# Antibody variants against a plasmid stabilization protein

Our target is a plasmid stabilization protein from Gammaproteobacteria.

Target sequence: MSYSFHPAAEAELLESVGYYESRVAGLGGTLIREFETLARLISDAPRAWQVELTPDIRKAPLQRFPLSIIYREQTGNVQILAIAHERRRPQYWLNRFHKS

Starting antibody Fv, numbered sequentially along each chain: VH: EVQLVESGGGLVQPGGSLRLSCAASGFYFEYNTMNWVRQAPGKGLEWVGQIRPKYLGGTTHYAESVKGRFTISRDDSKNSLYLQMNSLKTEDTAVYYCARLISVGYSLKDYWGQGTTVTVSS VL: DIVMTQTPLSLSVTPGQPASISCKSSQSLLDSDGKNLLNWVLQKPGQSPQRLIYEASNRDSGVPDRFSGSGSGTDFTLKISRVEAEDVGVYYCMQSLELFTFGQGTKLEIK

Co-folded model of the target and the binder:
């Protein structure tokens, strides 16, 4: 199973990579690698993580960063709706799943 | 410091081919969608096309004016973006910019190169 | 395709006076988060383009506060409260909702 980004989620990842790289050289690369590993696990077993919004929006936390992948399963695909910082308002991404 | 440096421009006859290159540095090139934008002499900016990162499938999109004639590719190991231009027309004469353009999101910066000039004439 | 229309196409302004540029899109630029995906880009003479405004009203870092963007949906405006000599160039609106499309550009000159 493959995955795709909502455009706003892609922007959130890029902003986070830039932020962490500015704090510590190489940390942006670490974030990217951790993101790719988790996204692959989600694509292989999309129902493995806790439901965040019923029935089908789920949240998978990254290990080393205060960020989570918010996603939903579509036919043959996983759509990443957000790369959400733990301090953001819960479910600020609600309107994203109606637009590609 | 972010840099985008285009090269490969020149004079070519109608129907000819040319390959432009863009060397990127100062940011994580492999995780970014990259764009080509052109500007004909005395005219405005025209978006030409884009290529998404390989982890998003490496898919391309093109302006209608260049579909079927232009091909965008990338080599992440060299931090390089390419534009293969075939079946060139006089209306393809322009300065071609390599760019990282942000479609949506937080205050991420756009990046632009200095441009390389393509002249298509007999 | 989204069509972007700018008016005026040329503007000649006395230093210290205000300037206003209009941009209209053929369809709404509101995204799923309620953001207007309209950008303003300046190309100074002999330079590459640079973004001034994103999401209709947010200034990029380093952009003077005399530049302001407003508007929503299909109608957008860039204003310069007091034009300075360094502001000369061509101003483009650019939609970023569906790929990218530029307006025709507005050439700002000092008279």

Every structure and binding effect here comes from prediction, not measurement.

1. With heavy-chain Tyr106→Gly / light-chain Ser32→Asp, the binder is predicted to hold the target more firmly. Gly106 gives up packing against target Glu15 but keeps the backbone hydrogen bond to it. Asp32 preserves the hydrogen bond to target His6 and puts a negative charge beside target Arg96, which plausibly helps, though we cannot separate the two swaps. This candidate becomes the baseline.

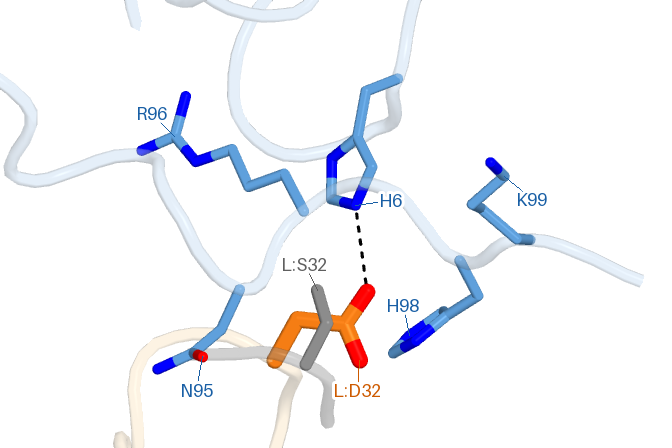
Light-chain Ser32→Asp, with the old side chain gray, the new one orange, and target residues including His6, Asn95 and Arg96 blue. In every panel, a dashed line is a polar contact in that particular model; only those that persist from model to model count as bonds in the text.

2. With heavy-chain Gly105→Ser, the modelled binder appears to bind about as tightly as the baseline. Glycine only grazes target Glu15, whereas serine rests against it and forms a hydrogen bond. Meanwhile, heavy-chain Tyr28 loses its hydrogen bond to target Glu21, so gain and loss may cancel. We keep the glycine.

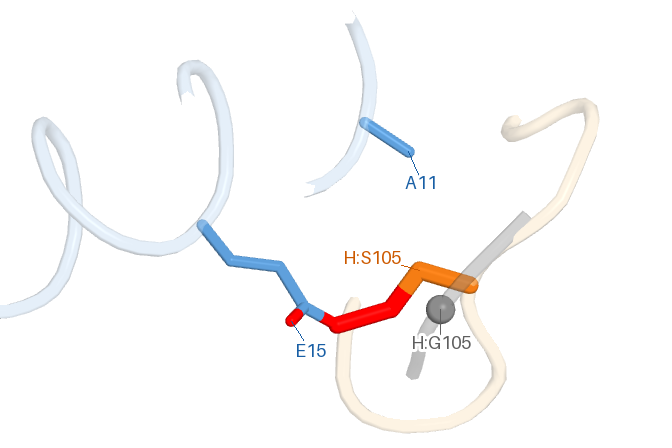
Heavy-chain Gly105→Ser beside target Ala11 and Glu15.

3. Put simply, heavy-chain Tyr28→Thr is predicted to make this binder stick far more tightly. The tyrosine hydrogen-bonds to target Glu21 and covers target Gly28 and Gly29, while threonine hardly reaches Glu21. However, heavy-chain Tyr31 now takes over the packing and hydrogen bond at Glu21. Perhaps removing one bulky ring lets its neighbor settle against the target's helices. The swap joins the baseline.

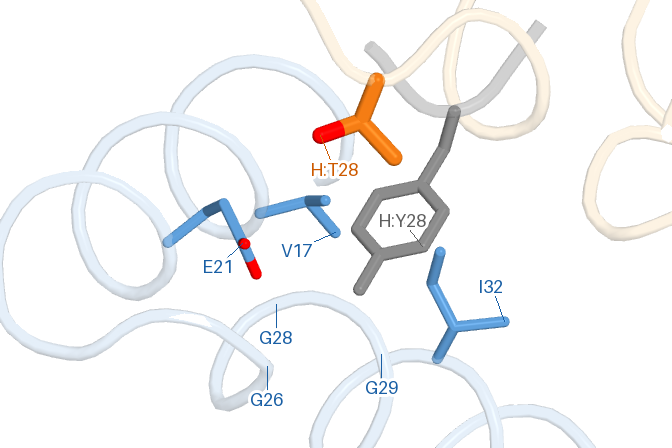
Heavy-chain Tyr28→Thr near target Glu21, Gly28 and Gly29.

4. With heavy-chain Tyr55→Trp / Leu108→Ala, the binder is expected to hold the target less firmly. Tyr55 touches target Leu13, Ile32 and Glu36; tryptophan adds Leu14 and Val17 but lets go of Glu36. Alanine is too short to keep leucine's contact with target Leu14. Either loss could matter, and the baseline stands.

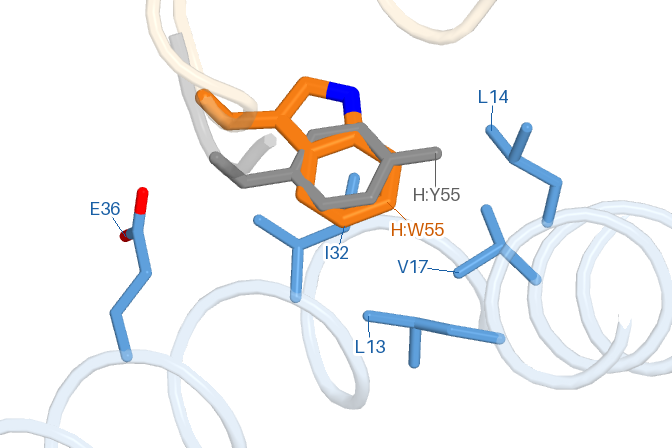
Heavy-chain Tyr55→Trp among target Leu13, Leu14, Val17, Ile32 and Glu36.

5. With heavy-chain Tyr55→Phe / light-chain Asp33→Glu, computed binding appears far weaker. Phenylalanine, lacking the hydroxyl, stays against target Leu13 and Ile32 but loses Glu36. The longer Glu33 trades a salt bridge with target Arg96 for one with Arg88, and comes close to the like charge of target Glu12. Both changes may hurt, and we keep neither.

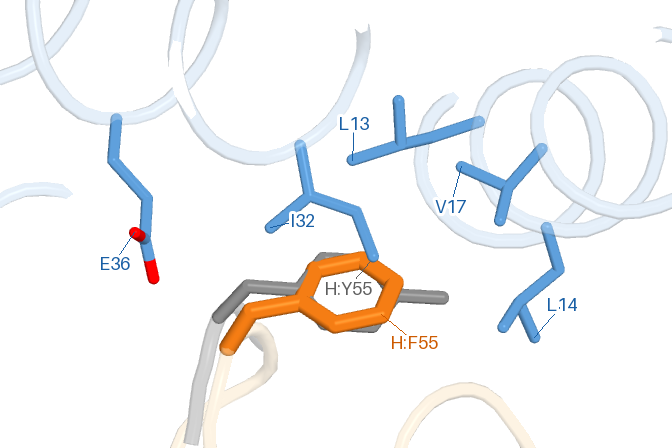
Heavy-chain Tyr55→Phe beside target Leu13, Ile32 and Glu36.

6. Heavy-chain Tyr55→Phe / light-chain Asp32→Ser makes the binder stick far less tightly in the prediction. The ring again loses target Glu36, although it picks up Leu14. Serine keeps the hydrogen bond to target His6, but no longer packs against it and offers no charge to target Arg96. The baseline stays.

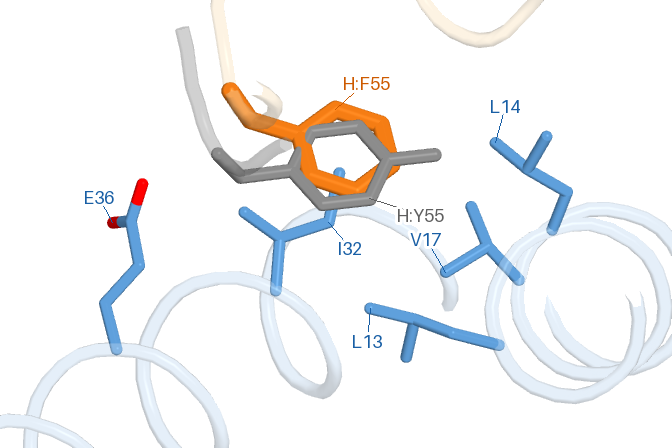
Heavy-chain Tyr55→Phe with target Leu13, Leu14, Ile32 and Glu36.

7. With heavy-chain Tyr55→Leu / Leu108→Ile, the predicted hold is much less firm. Of tyrosine's target partners, Leu55 retains only Ile32. Ile108, which branches closer to the backbone than leucine, loses target Leu14 and finds no lasting replacement. Hydrophobicity alone seems insufficient for this pair of positions, and we set the candidate aside.

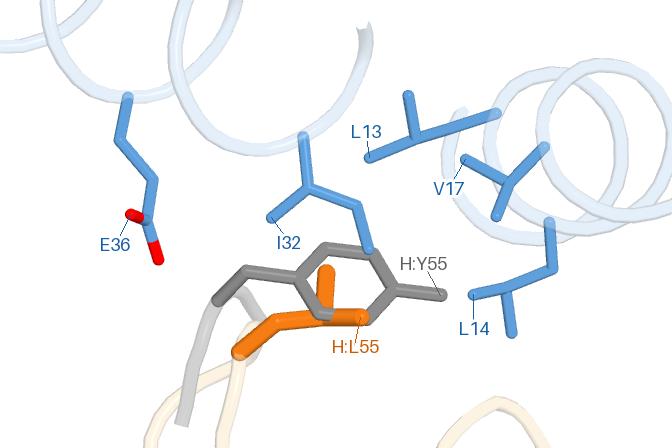
Heavy-chain Tyr55→Leu near target Leu13, Ile32 and Glu36.

8. With heavy-chain Tyr31→Gln / Val104→Ser, the modelled binder appears to bind about as tightly as before. Glutamine loses the ring's contacts with target Gly28 and Gly29, yet still reaches Val17 and Ile32 and hydrogen-bonds to Glu21, perhaps preserving enough of tyrosine's role. Ser104 only brushes target Ala11, where valine packs. The baseline is unchanged.

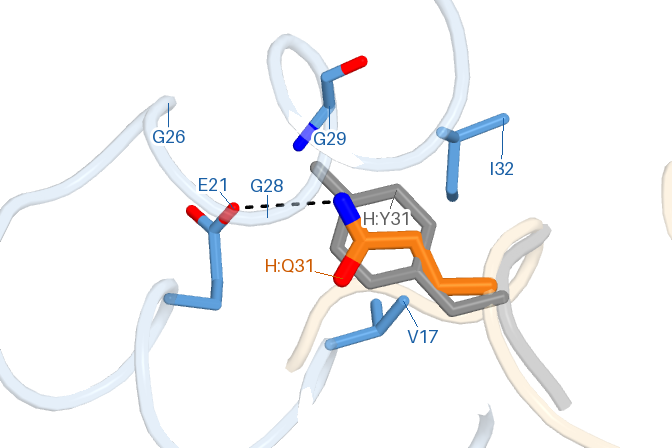
Heavy-chain Tyr31→Gln beside target Val17, Glu21 and Ile32.

9. Put simply, heavy-chain Tyr55→Asp is expected to make the binder stick far less tightly. Aspartate keeps target Ile32 but loses Leu13 and Glu36. This lone swap shows that position 55 matters in its own right: a short, charged side chain probably suits neither the hydrophobic patch nor the acid at its edge. We keep the tyrosine.

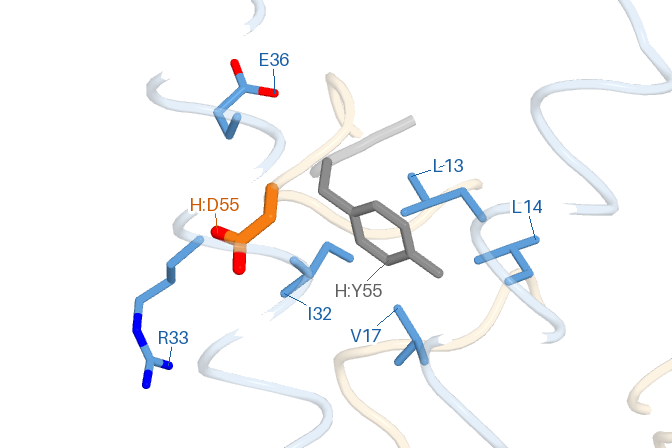
Heavy-chain Tyr55→Asp among target Leu13, Ile32, Arg33 and Glu36.

10. With heavy-chain Tyr31→Leu / Ile102→Val, the binder is predicted to hold less firmly. Leucine still meets target Val17, Glu21 and Gly28, but misses Ile32 and cannot make tyrosine's hydrogen bonds to Glu21 and the Gly29 backbone. Val102 gives up a faint touch on target Leu14. Position 31 looks the likelier cause, though this candidate cannot prove it. Neither swap is kept.

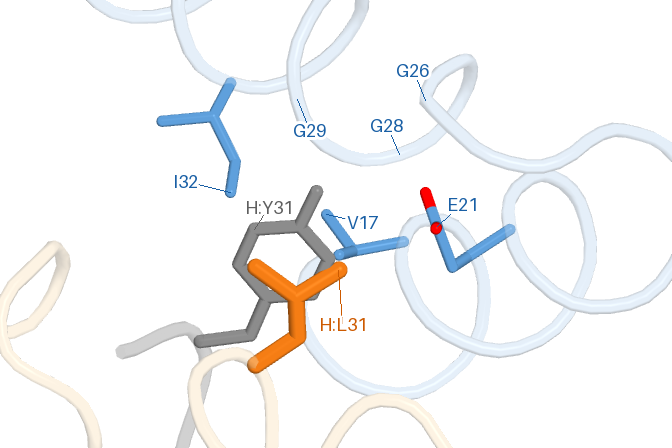
Heavy-chain Tyr31→Leu near target Val17, Glu21, Gly29 and Ile32.

11. With light-chain Asp32→Asn, the modelled binder appears to bind less tightly. Both side chains hydrogen-bond to target His6 and lie against His6 and Arg96, so the contacts do not explain the drop. A reasonable inference is that the neutral amide loses electrostatic attraction to the arginine. Aspartate stays.

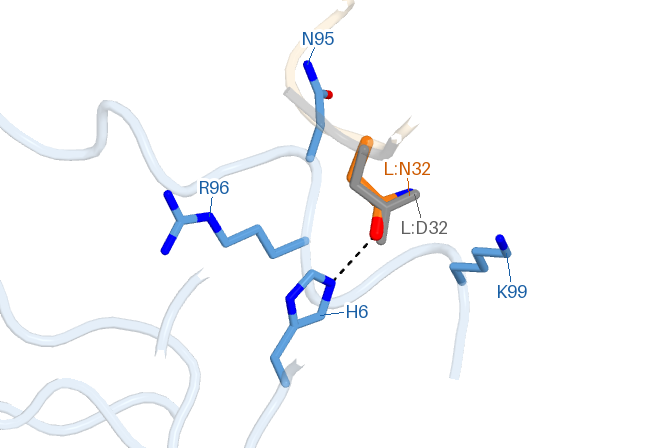
Light-chain Asp32→Asn beside target His6 and Arg96.

12. Heavy-chain Val104→Trp / Ser107→Thr is predicted to make the binder stick more tightly. Where valine meets only target Ala11, tryptophan also spreads over Leu14 and Glu15 and hydrogen-bonds to the latter. Thr107 keeps serine's hydrogen bond to Glu15, adds one from its backbone, and shifts its packing to target Tyr19. The backbone of heavy-chain Leu108 now bonds to Glu15 too. This network seems to outweigh the lost hydrogen bond between heavy-chain Tyr31 and target Glu21, and both swaps enter the baseline.

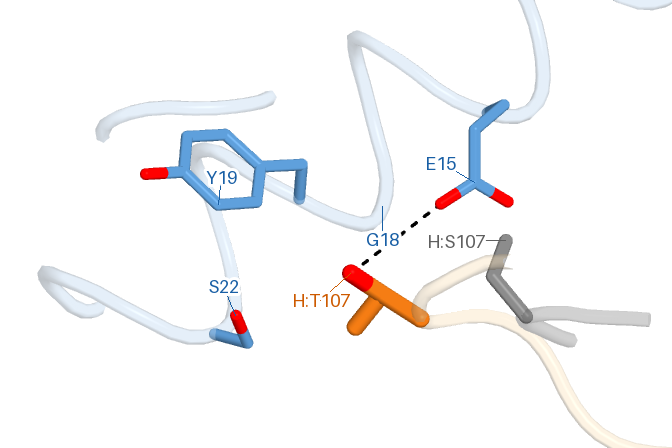
Heavy-chain Ser107→Thr with target Glu15, Gly18, Tyr19 and Ser22.

13. With heavy-chain Leu108→His / light-chain Asp33→Lys, the computed hold is far less firm. Histidine bonds to the backbone of target Gly18 but leaves Leu14 and Glu15, and neighboring hydrogen bonds to Glu15 also break. Lysine finds a salt bridge with target Glu12, but replaces the one to target Arg96 with likely repulsion. The new bonds apparently cannot cover these costs, so the baseline stands.

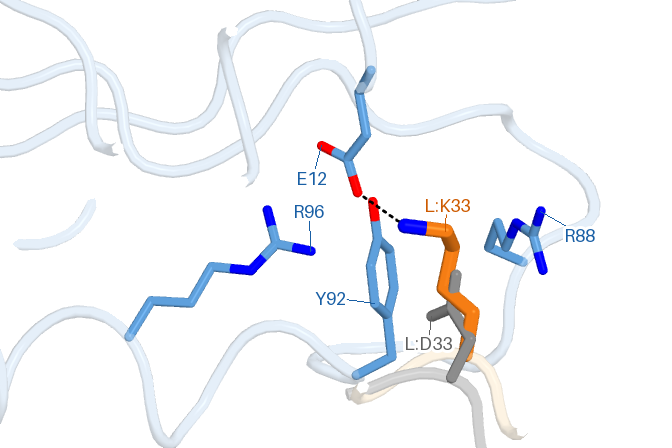
Light-chain Asp33→Lys near target Glu12, Arg88, Tyr92 and Arg96, with the old binder laid onto the new pose.

14. With heavy-chain Thr28→Tyr / Tyr31→Ile, predicted binding appears much weaker. Tyr28 takes over the target patch that Tyr31 covers in the baseline, including the bond to the Gly29 backbone, while Ile31 sits against target Leu14, Val17 and Ile32. The binder shifts, and heavy-chain Tyr55 leaves target Val17, Ile32 and Glu36 for Phe5 and Phe35. Filling the same patch from position 28 may impose a poorer fit elsewhere. We keep neither swap.

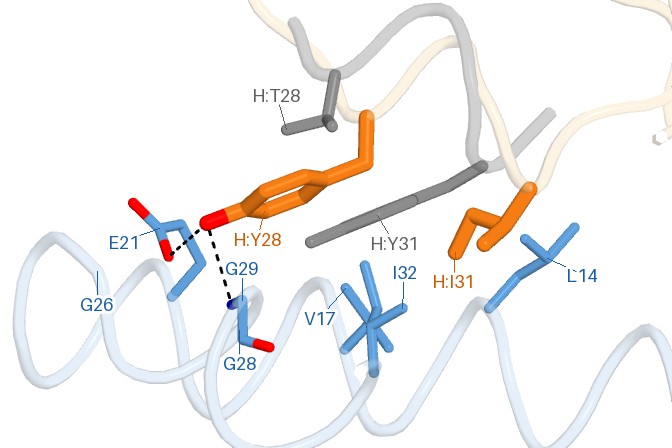
Heavy-chain Thr28→Tyr / Tyr31→Ile near target Val17, Glu21, Gly29 and Ile32, with the old binder superimposed on the new pose.

15. Put simply, heavy-chain Trp104→Arg / light-chain Asp32→Ser is expected to make the binder stick less tightly. Arginine might seem a natural partner for target Glu15, but it lies against Pro7 and Ala11, giving up tryptophan's contacts with Leu14 and Glu15. Serine again removes the charge beside target Arg96. Both may contribute, and the baseline stays.

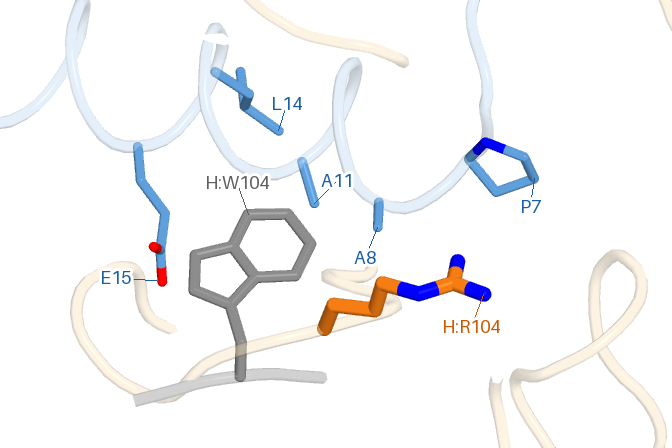
Heavy-chain Trp104→Arg among target Pro7, Ala11, Leu14 and Glu15.

16. With heavy-chain Tyr55→Phe / light-chain Asp32→Ser, now on the newer baseline, the binder is predicted to hold far less firmly. Phenylalanine gains target Leu14 but loses Val17 and Glu36, and serine stops packing against target His6. Hydrogen bonding from heavy-chain Trp104 and Thr107 to target Glu15 also thins out. The result echoes candidate 6, and neither swap is kept.

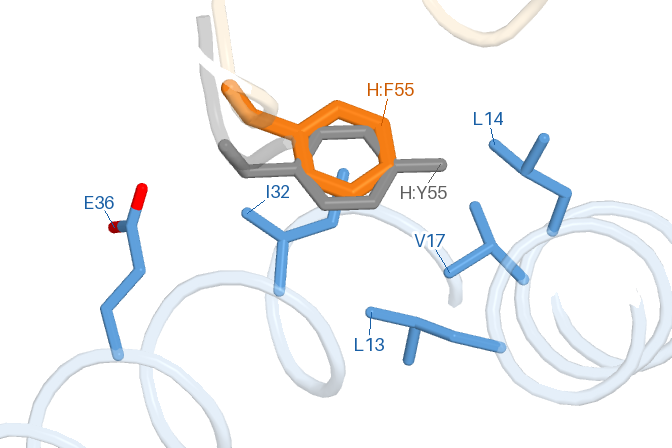
Heavy-chain Tyr55→Phe beside target Leu14, Val17, Ile32 and Glu36.

The best of the series is candidate 12, predicted to bind far more tightly than the start, with a confidently modelled interface. It carries heavy-chain Tyr28→Thr / Val104→Trp / Tyr106→Gly / Ser107→Thr and light-chain Ser32→Asp.

Its sequence: VH: EVQLVESGGGLVQPGGSLRLSCAASGFTFEYNTMNWVRQAPGKGLEWVGQIRPKYLGGTTHYAESVKGRFTISRDDSKNSLYLQMNSLKTEDTAVYYCARLISWGGTLKDYWGQGTTVTVSS VL: DIVMTQTPLSLSVTPGQPASISCKSSQSLLDDDGKNLLNWVLQKPGQSPQRLIYEASNRDSGVPDRFSGSGSGTDFTLKISRVEAEDVGVYYCMQSLELFTFGQGTKLEIK

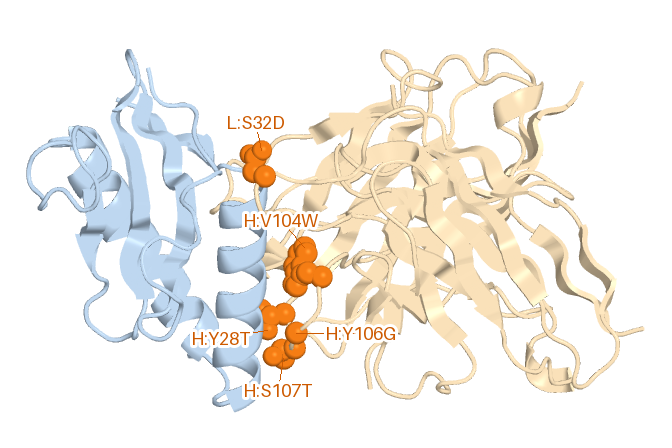
The whole final complex, with the target pale blue, the binder pale orange, and side chains that differ from the start as orange spheres.

So what does this target want? The predictions favor tyrosine at heavy-chain 55, reaching from target Leu13 and Ile32 to Glu36. Every replacement loses that last contact and accompanies weaker predicted binding, although only aspartate is tested alone. They also favor a small threonine at heavy-chain 28, leaving heavy-chain Tyr31 to cover the target patch around Val17, Glu21 and Gly29. Glutamine seems tolerated at 31, while leucine and isoleucine appear only in poorer pairs.

Around target Leu14 and Glu15, the predictions favor packing combined with hydrogen-bond donors, supplied by heavy-chain Trp104, Thr107 and Leu108. Heavy-chain Arg52 pairs with target Glu10 and heavy-chain Leu56 packs alongside, though neither is varied. Near target His6 and Arg96, the preference is for short acids, light-chain Asp32 and Asp33.

On this computed evidence, avoid replacing heavy-chain Tyr55, putting tyrosine at heavy-chain 28, or neutralizing light-chain Asp32. Paired swaps also counsel against lengthening light-chain Asp33, reversing its charge, or giving up heavy-chain Trp104 or Leu108.